The target is a phosphoesterase, or possibly one domain of it, and the binder is a helical minibinder of 64 residues.

Target sequence: MLIGIMSDSHDNLDNIEKAVNIFNQRKVDIVLHAGDLVSPFTANEFEKLKAKFIGVFGNNDGDKPFLIRRFKDIGELHDDPFTFEIDGKKVVLMHAPKFLDELLEDKRYDIVIYGHTHKVDVRKGTSLVINPGECGGWLYGKSTVAILDTKTLNPEIIDL

Starting binder: MSKRAKRLLKIYLKHYEFFKDEDYTEEEQKEIFKTSAKSRFVKLSDRQLDEVFEEFVKEVAKLR

Computed backbone of the complex, before any changes:
Amino acid sequence: MLIGIMSDSHDNLDNIEKAVNIFNQRKVDIVLHAGDLVSPFTANEFEKLKAKFIGVFGNNDGDKPFLIRRFKDIGELHDDPFTFEIDGKKVVLMHAPKFLDELLEDKRYDIVIYGHTHKVDVRKGTSLVINPGECGGWLYGKSTVAILDTKTLNPEIIDL
Amino acid sequence: MSKRAKRLLKIYLKHYEFFKDEDYTEEEQKEIFKTSAKSRFVKLSDRQLDEVFEEFVKEVAKLR
């Protein structure tokens, strides 16, 4: 399966549009968002996704009821951490993990996806740890998303 | 308005139609706007953000 991974989009509608177009063109099966969507009007771009969508809230996701309402027909939004299974892989999606080095050795998960730092981070231990970087590009000026094939577990970082 | 504030206004006017489809009150829209702007790490005061939002509402009204 192909997983689209993004985080910290921070209302950059142009970059969200670019990300959605890439994920649709690459025919990803599901998009995971590691938090900081921020405004409910970003749903106007995310509704164009052909893939399934699962997101967690970040520290800047201000009005969760408005976000939940606007994303109702797009996908699921959860408090972090959120655990689920994709293609037999145990996945945890979170925004700001407290003990990231411990997650690398955590046998409960095959894939750990996080955000918050706005920095790309790809590490392999007992689990695969992925931060796709900032989709928004406001903090460090380098906008990225990731695509992960569950068969290879080698994430591709894509510049927007 | 400052150059920074004008740039922010231009960004929001590009996507102004996303604000039209919501059943938010004007006060709710203002708070959503200010949260959105702050999440972009924009170095503008609350007063400056209020001014940008007021100009945004004014410009959107002209587009109808």
């Amino acid at each position: 399966m192909l997983i689209g991974i993004m985080s910290d989009s921070h209302d950059n509608l142009d970059n969200i549009e670019k990300a959605v177009n890439i994920f649709n063109q690459r025919k990803v099966d599901i998009v995971l968002h590691a938090g900081d969507l921020v405004s409910p009007f970003t749903a106007n771009e995310f509704e164009k996704l052909k893939a399934k969508f699962i997101g967690v809230f970040g520290n800047n996701d201000g009005d969760k009821p408005f976000l939940i309402r606007r994303f109702k027909d797009i996908g699921e939004l959860h408090d972090d951490p959120f655990t689920f299974e994709i293609d037999g892989k145990k996945v945890v999606l979170m925004h700001a993990p407290k003990f990231l080095d411990e997650l690398l050795e955590d046998k409960r998960y095959d894939i750990v996806i996080y955000g918050h730092t706005h920095k790309v981070d790809v590490r392999k231990g007992t689990s695969l740890v992925i931060n796709p970087g900032e989709c928004g590009g406001w903090l460090y000026g380098k906008s990225t998303v990731a695509i992960l094939d569950t068969k290879t577990l080698n994430p591709e970082i894509i510049d927007l | 308005m400052s150059k920074r504030a004008k740039r922010l206004l231009k960004i929001y006017l590009k996507h102004y139609e996303f604000f039209k489809d919501e059943d938010y009150t004007e006060e709710e829209q203002k708070e959503i706007f200010k949260t959105s702007a702050k999440s972009r790490f924009v170095k503008l005061s609350d007063r400056q953000l209020d001014e940008v939002f007021e100009e945004f509402v004014k410009e959107v009204a002209k587009l109808r």

The site combines the target's helical residues Leu13, Asp14, Pro40, Phe41, Asn44, Phe66 and Arg70 with its loop residues His10, Asp11, Asn12, Val38, Ser39, Asn60, Trp138 and Leu139. Nothing here was measured: every structure and outcome comes from a prediction model.

Each round alters the best design so far. Swapped residues always belong to the binder, and the partners they touch belong to the target. Both chains have a Ser39 and a Phe41.

## Round 1

Q: Asp23 forms a salt bridge with Arg69, and Ser36 hydrogen-bonds to Asp11. Binder Ser39 touches Val38 and makes a backbone hydrogen bond to His10, while Arg40 bonds to the Asp11 backbone and lies against Trp138. What does Asp23Glu+Ser36Leu+Ser39Thr+Arg40Glu do?

A: Predicted affinity falls sharply, and the model cannot place the binder reliably. Leucine cannot make serine's side-chain hydrogen bond, and Glu40 may repel Asp11, but neither effect is isolated.

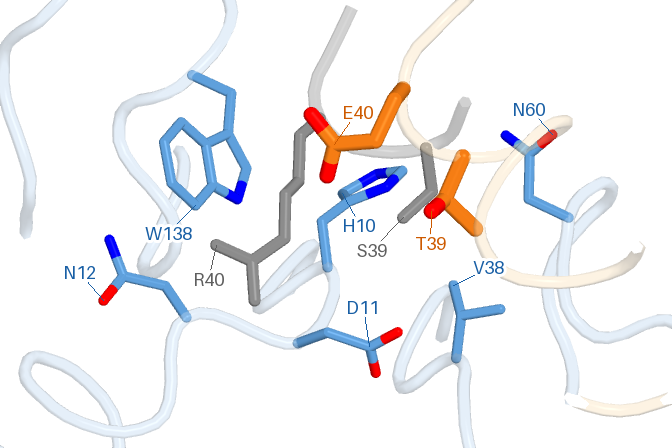
Ser39Thr and Arg40Glu near target His10, Asp11, Val38 and Trp138, with old side chains gray, new ones orange and target residues blue. Here and below, any dashes link polar atoms that lie close in one sampled model; only those that persist from model to model count as bonds in the text.

## Round 2

Q: Phe18 rests on Leu13, Asn44 and target Phe41, and Glu22 has no stable partner. In a loop, binder Phe41 meets His10, His118, Trp138 and Leu139. How does Phe18Tyr+Glu22Pro+Phe41Leu fare?

A: It brings a predicted loss. Tyr18 hydrogen-bonds to Glu45 but leaves target Phe41, Leu41 keeps only Trp138 and Leu139, and Pro22 touches nothing steadily. The lost aromatic packing may outweigh the new bond and a fresh salt bridge from binder Asp21 to Arg70.

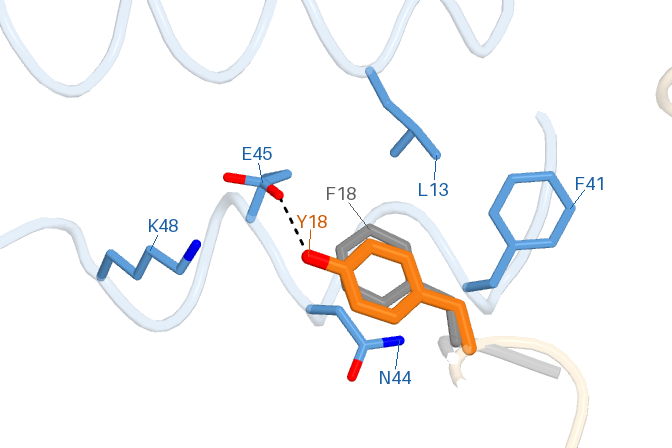
Phe18Tyr beside target Leu13, Phe41, Asn44 and Glu45.

## Round 3

Q: Gln29 has no lasting contact, Ser36 bonds to Asp11, and binder Phe41 sits against Trp138 and its neighbours. What follows from Gln29Ala+Ser36Val+Phe41Asn?

A: Predicted affinity falls, with no dependable pose. Valine lacks the hydroxyl and asparagine lacks the ring, so either could be responsible.

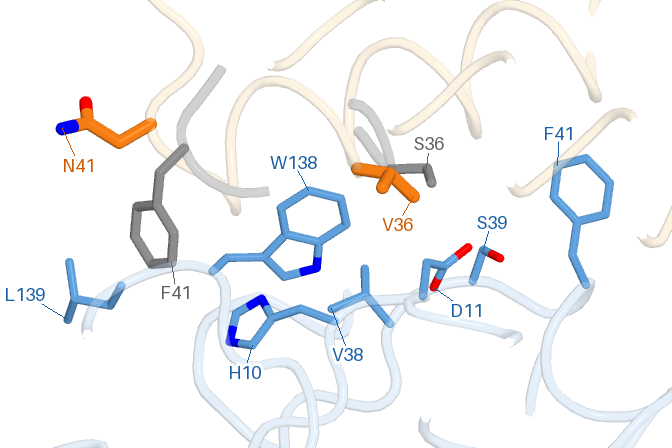
Ser36Val and Phe41Asn near target His10, Asp11, Trp138 and Leu139.

## Round 4

Q: Lys14 pairs with Asp14, Glu22 is unengaged, and Arg40 touches Asp11 and Trp138. What about Lys14Met+Glu22Arg+Arg40Lys?

A: The result is a predicted loss, and the binder's placement is uncertain. Neutral methionine cannot form a salt bridge with Asp14, which is one plausible cause.

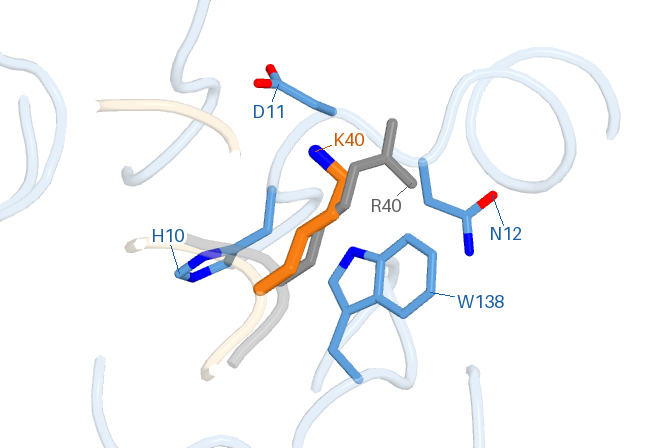
Arg40Lys beside target Asp11, Asn12 and Trp138.

## Round 5

Q: Glu28, on the second helix, touches Phe66, and Arg40 bonds to the Asp11 backbone beside Trp138. What does Glu28Asp+Arg40Gln change?

A: Predicted affinity holds about level, so the starting design stays. Asp28 still reaches Phe66, and Gln40 lies against Asp11 and Trp138 without the hydrogen bond. Position 40 apparently needs neither that bond nor a positive charge.

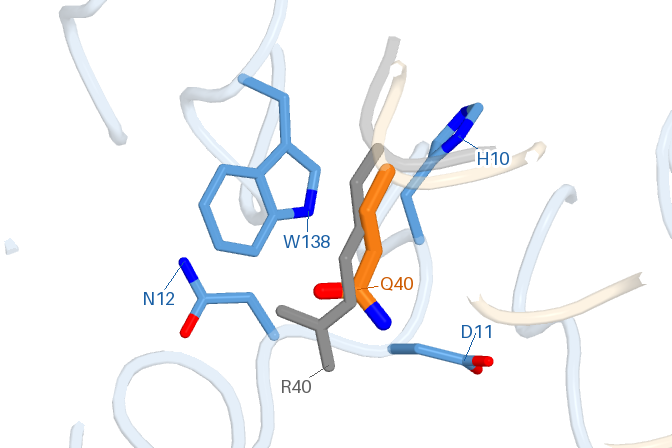
Arg40Gln beside target Asp11 and Trp138.

## Round 6

Q: Tyr12 grazes target Phe41, Ser36 bonds to Asp11, and binder Phe41 covers Trp138 and Leu139. How does Tyr12Phe+Ser36Gln+Phe41His do?

A: There is a large predicted loss and no trustworthy pose. Glutamine can form hydrogen bonds but may be too long for serine's place, while histidine offers a more polar ring to a hydrophobic patch.

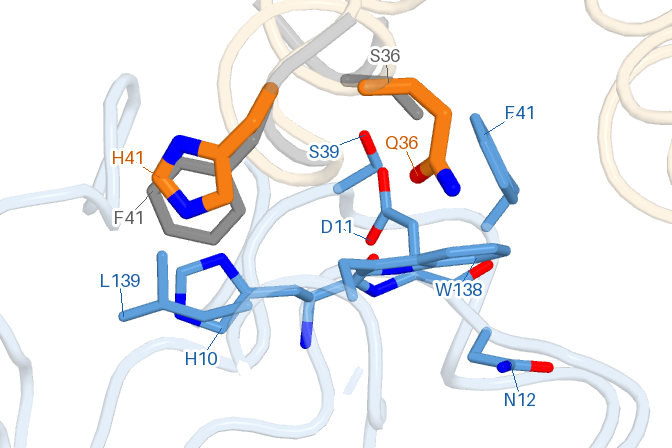
Phe41His and Ser36Gln, overlaid on the earlier design's pose, near target Asp11, Trp138 and Leu139.

## Round 7

Q: Tyr12 brushes target Phe41, Lys14 pairs with Asp14, Phe18 reaches Leu13, and binder Phe41 lies on Trp138 and Leu139. What comes of Tyr12Phe+Lys14Arg+Phe18Leu+Phe41Asn?

A: Predicted affinity falls. Phe12 and Arg14 find no steady partners, Leu18 loses Leu13, and Asn41 only skims Trp138 and Leu139. The interface thins in several places, and keeping the charge at position 14 does not preserve its salt bridge.

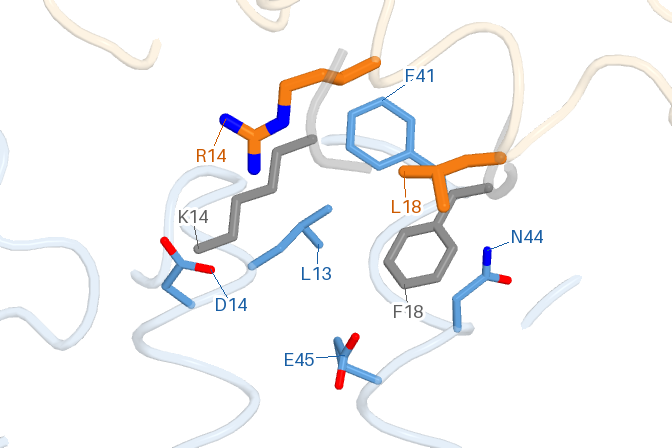
Phe18Leu and Lys14Arg near target Leu13, Asp14, Phe41 and Asn44.

## Round 8

Q: On the second helix, Ser36 bonds to Asp11, and binder Ser39 sits against His10 and Val38. What is the effect of Ser36His+Ser39Trp?

A: A large predicted loss follows, and the model settles on no clear pose. This helix probably lies too close to the target's loops to fit rings in place of both serines.

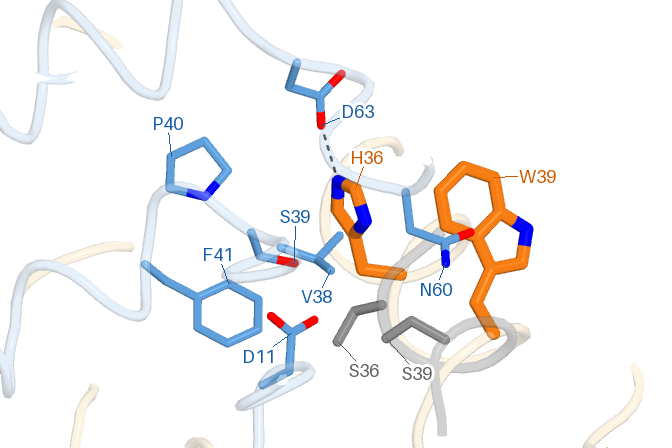
Ser36His and Ser39Trp near target Asp11, Val38, Pro40 and Asn60.

## Round 9

Q: Lys14 and Ser36 engage the aspartates Asp14 and Asp11, respectively. What happens with Lys14Tyr+Ser36Asp?

A: Predicted affinity falls steeply, leaving the pose in doubt. Tyrosine gives up a complementary charge, and Asp36 would put a negative one beside Asp11. Both plausibly suit this acidic surface poorly.

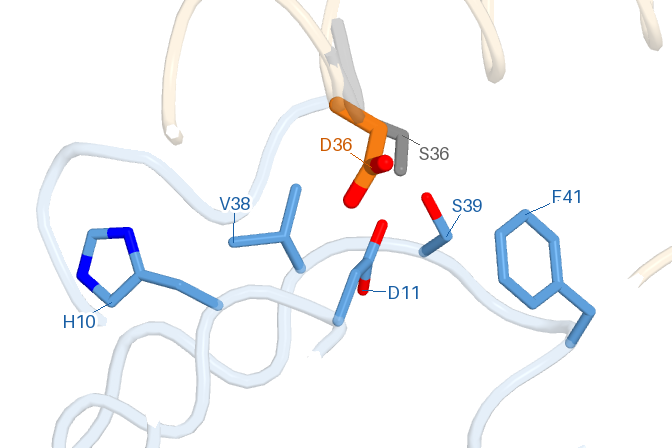
Ser36Asp, overlaid on the earlier design's pose, near target His10, Asp11 and Ser39.

## Round 10

Q: Phe18 touches Leu13, Asn44 and target Phe41, while the loop residue Tyr24 leans on Phe66. How does Phe18Leu+Tyr24His compare?

A: It is a predicted loss. Leu18 no longer reaches Leu13. His24 keeps Phe66, but binder Glu28 loses it, and binder Ile32 leaves Pro40. The smaller side chains seem to loosen packing across this patch.

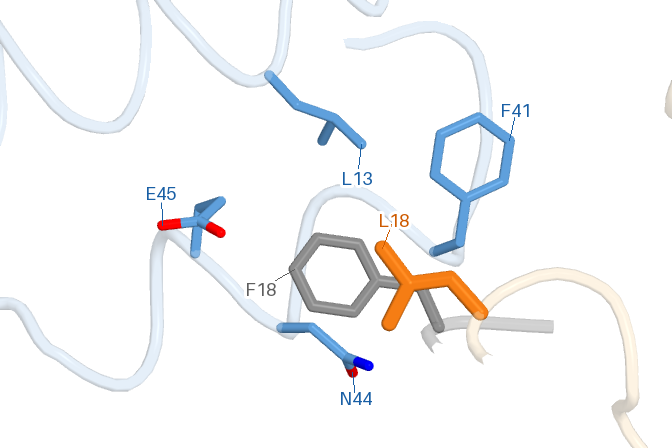
Phe18Leu beside target Leu13, Phe41 and Asn44.

## Round 11

Q: Binder Phe18 covers the patch around Leu13, and binder Phe41 the one around Trp138. What does Phe18Leu+Phe41Ser give?

A: Predicted affinity falls, and no reliable pose emerges. Removing both rings probably weakens two separate hydrophobic anchors. The starting design remains the best so far.

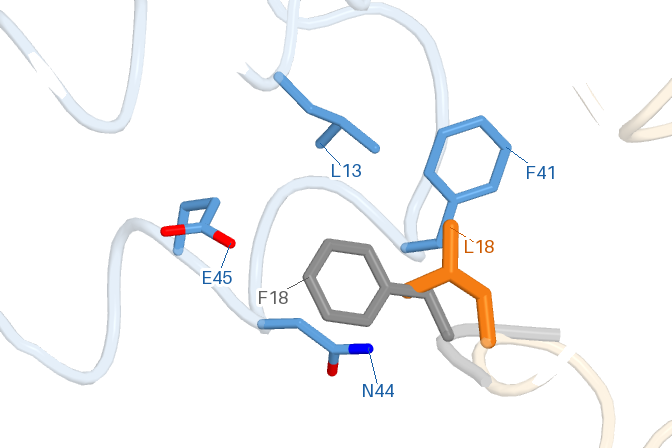
Phe18Leu with target Leu13, Phe41, Asn44 and Glu45.

## Round 12

Q: Arg40 bonds to the Asp11 backbone and rests on Trp138, while Val52, on the third helix, has no stable target contact. What results from Arg40Met+Val52Leu?

A: Predicted affinity rises sharply, making this the best design so far. Met40 keeps only Trp138, and Leu52 stays off the target. On the binder's first helix, Arg4 now lies against Trp138 and bonds to its backbone, and Arg7 pairs with Asp14. Binder Phe41 loses His10.

Methionine's flexible, nonpolar chain may suit the tryptophan and let the first helix approach. Leu52 could also contribute through the binder's own packing, so the credit is shared.

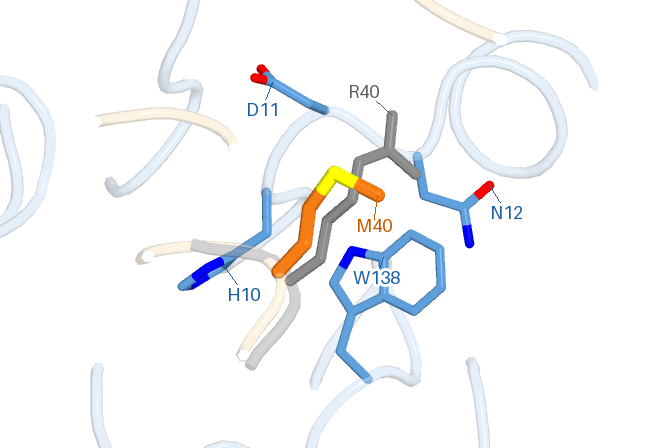
Arg40Met beside target Asp11 and Trp138.

## Round 13

Q: Arg7 now touches Asp14 and Trp138, His15 rests on Leu13 and bonds to Asn44, and Ile32 meets Pro40 and Phe66. Phe56 has no steady partner. How does Arg7Lys+His15Ala+Ile32Thr+Phe56Tyr fare?

A: It yields a predicted gain and is carried forward. Lys7 keeps arginine's contacts, Ala15 and Thr32 both settle against target Phe41, and Tyr56 stays unengaged. Binder Ile11 gains Trp138, Lys14 pairs with Asp14, and Phe18 meets Asn44, although contacts from binder Glu28 to Phe66, Ser39 to Asn60 and Phe41 to His118 disappear. Smaller side chains may let the helices close around the target's Phe41 ring.

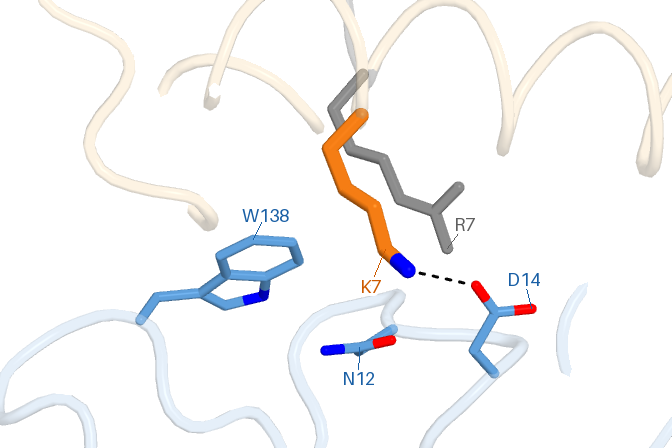
Arg7Lys near target Asn12, Asp14 and Trp138.

## Round 14

Q: Tyr12 lies against target Phe41, while Asp23 and Lys38 have no lasting partners. What does Tyr12Ala+Asp23Gly+Lys38Tyr do?

A: Predicted affinity rises, and this becomes the best design so far. Ala12 and Gly23 make no steady contact, Tyr38 only brushes Asn60, and binder Ser36 loses a hydrogen bond to target Ser39. These contacts do not explain the gain.

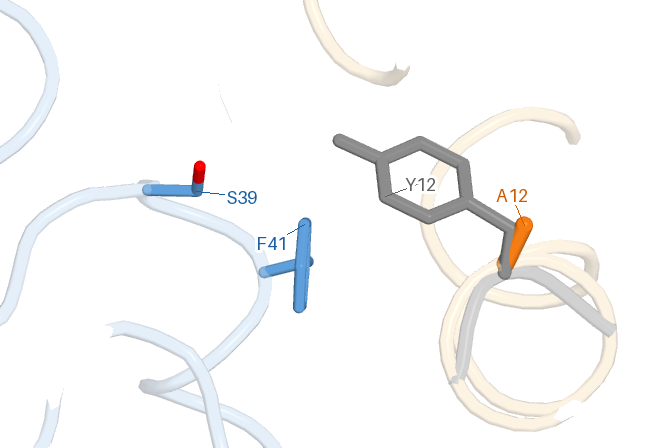
Tyr12Ala near target Ser39 and Phe41.

## Round 15

Q: Arg4 lies on Trp138 and bonds to its backbone, Lys10 pairs with Asp14, and Arg47 is unengaged. What follows from Arg4Leu+Lys10Glu+Arg47Lys?

A: Predicted affinity is essentially unchanged, and the swaps are not kept. Leu4 retains the packing without the bond, Glu10 puts a like charge near Asp14, and Lys47 finds no partner. Binder Lys7 and Lys14 may be enough to satisfy that aspartate.

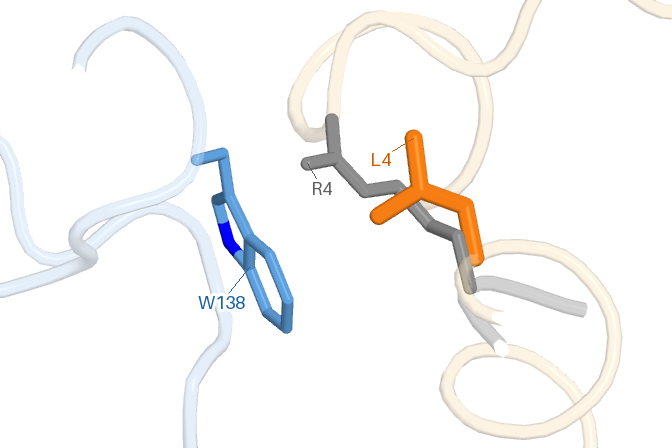
Arg4Leu beside target Trp138.

## Round 16

Q: Neither Lys30, on the second helix, nor Ala61, on the third, steadily touches the target. What about Lys30Arg+Ala61Lys?

A: There is no clear predicted gain or loss, so the best design so far stands. Both new residues remain off the interface, which probably explains the result.

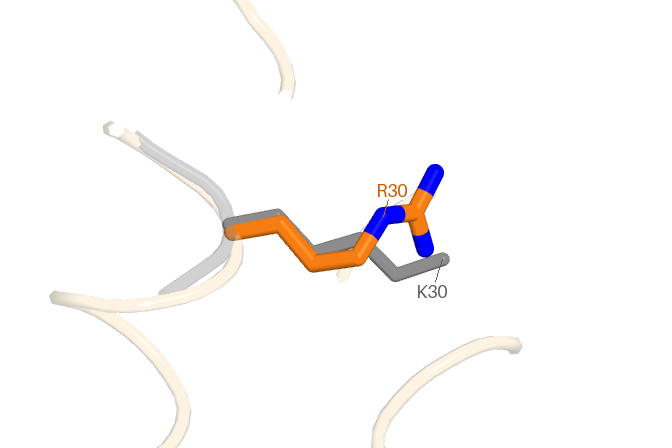
Lys30Arg, with no target residue near enough to be drawn.

## Round 17

Q: Lys7 and Lys10 pair with Asp14, Lys7 also touches Trp138, and Ser36 bonds to Asp11. Phe18 now spans Pro40, Asn44, Phe66, Arg70 and target Phe41. How does Lys7His+Lys10Gln+Phe18Leu+Ser36Arg do?

A: Predicted affinity falls heavily, and the pose is unreliable. Lost charge, a missing ring and added bulk at position 36 could all contribute. Lys10Gln is a less likely cause, since round 15 tolerates glutamate there.

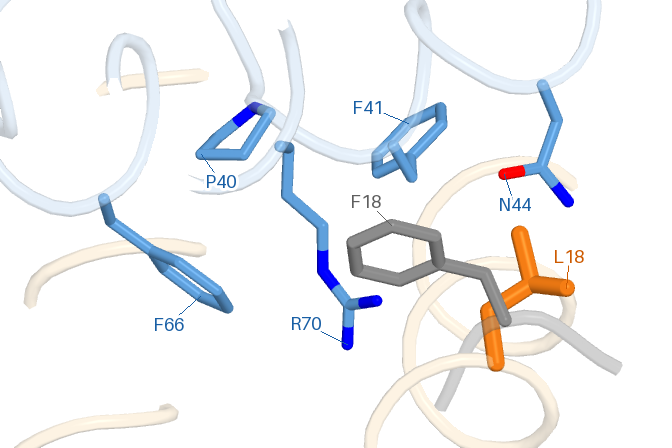
Phe18Leu among target Pro40, Phe41, Asn44, Phe66 and Arg70.

## Round 18

Q: Arg4 engages Trp138, and Ile11 touches Leu13, Trp138 and target Phe41. Ala15 also meets that phenylalanine, and Ser36 bonds to Asp11. What comes of Arg4Leu+Ile11Val+Ala15Asp+Ser36Gln?

A: The predicted loss is large, with no convincing pose. Leu4 is tolerated in round 15, so suspicion falls on shortening Ile11, pressing a charge against an aromatic ring and enlarging Ser36.

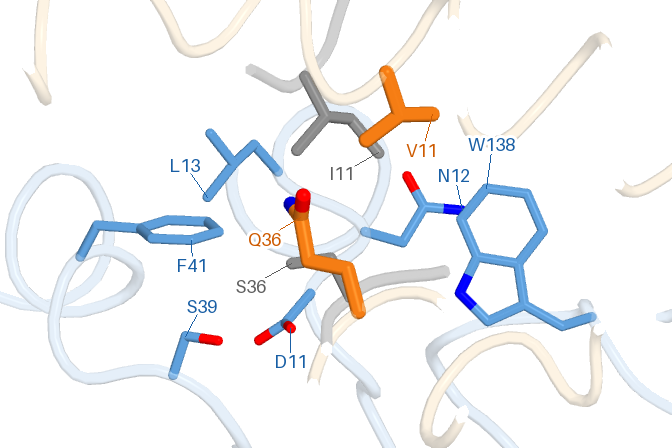
Ile11Val and Ser36Gln near target Asp11, Leu13, Phe41 and Trp138.

## What the target wants

The best design overall comes from round 14 and carries Arg7Lys+Tyr12Ala+His15Ala+Asp23Gly+Ile32Thr+Lys38Tyr+Arg40Met+Val52Leu+Phe56Tyr. Its interface is modelled with confidence, and its predicted affinity is far above that of the start.

Final binder: MSKRAKKLLKIALKAYEFFKDEGYTEEEQKETFKTSAYSMFVKLSDRQLDELFEEYVKEVAKLR

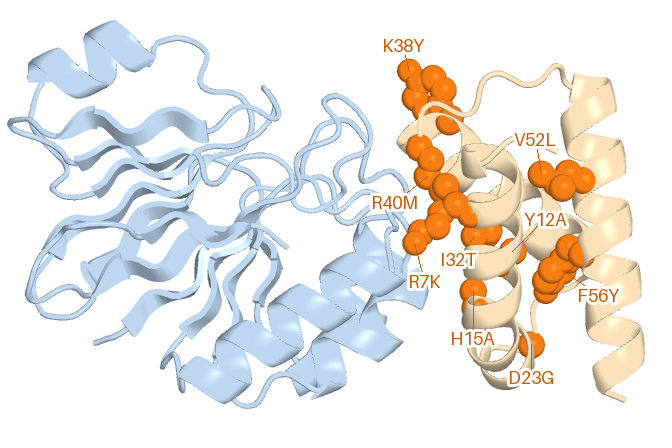
The final complex, with the target pale blue, the binder pale orange and side chains that differ from the start as orange spheres.

The predictions favor a binder that covers the target's exposed aromatic residues. Binder Ile11, Ala15, Phe18, Phe19 and Thr32 surround target Phe41, with small side chains suiting positions 15 and 32. Binder Phe18, Glu22 and Tyr24 cover Phe66, and Glu22 also pairs with Arg70. Around Trp138, the favored arrangement is methionine at binder position 40 and phenylalanine at 41, joined by Arg4, Lys7 and Ile11.

For the polar parts of the site, the predictions favor lysines at binder positions 7 and 14 facing Asp14, with more freedom at 4 and 10. They also favor small serines at binder positions 36 and 39, against Asp11, His10 and Val38.

The changes to avoid are larger side chains at those serines, negative charges beside Asp11 or against target Phe41, and replacements of binder Lys14, Phe18 or Phe41. Each appears only in variants with a predicted loss, though always alongside other swaps, so the individual costs remain inferences.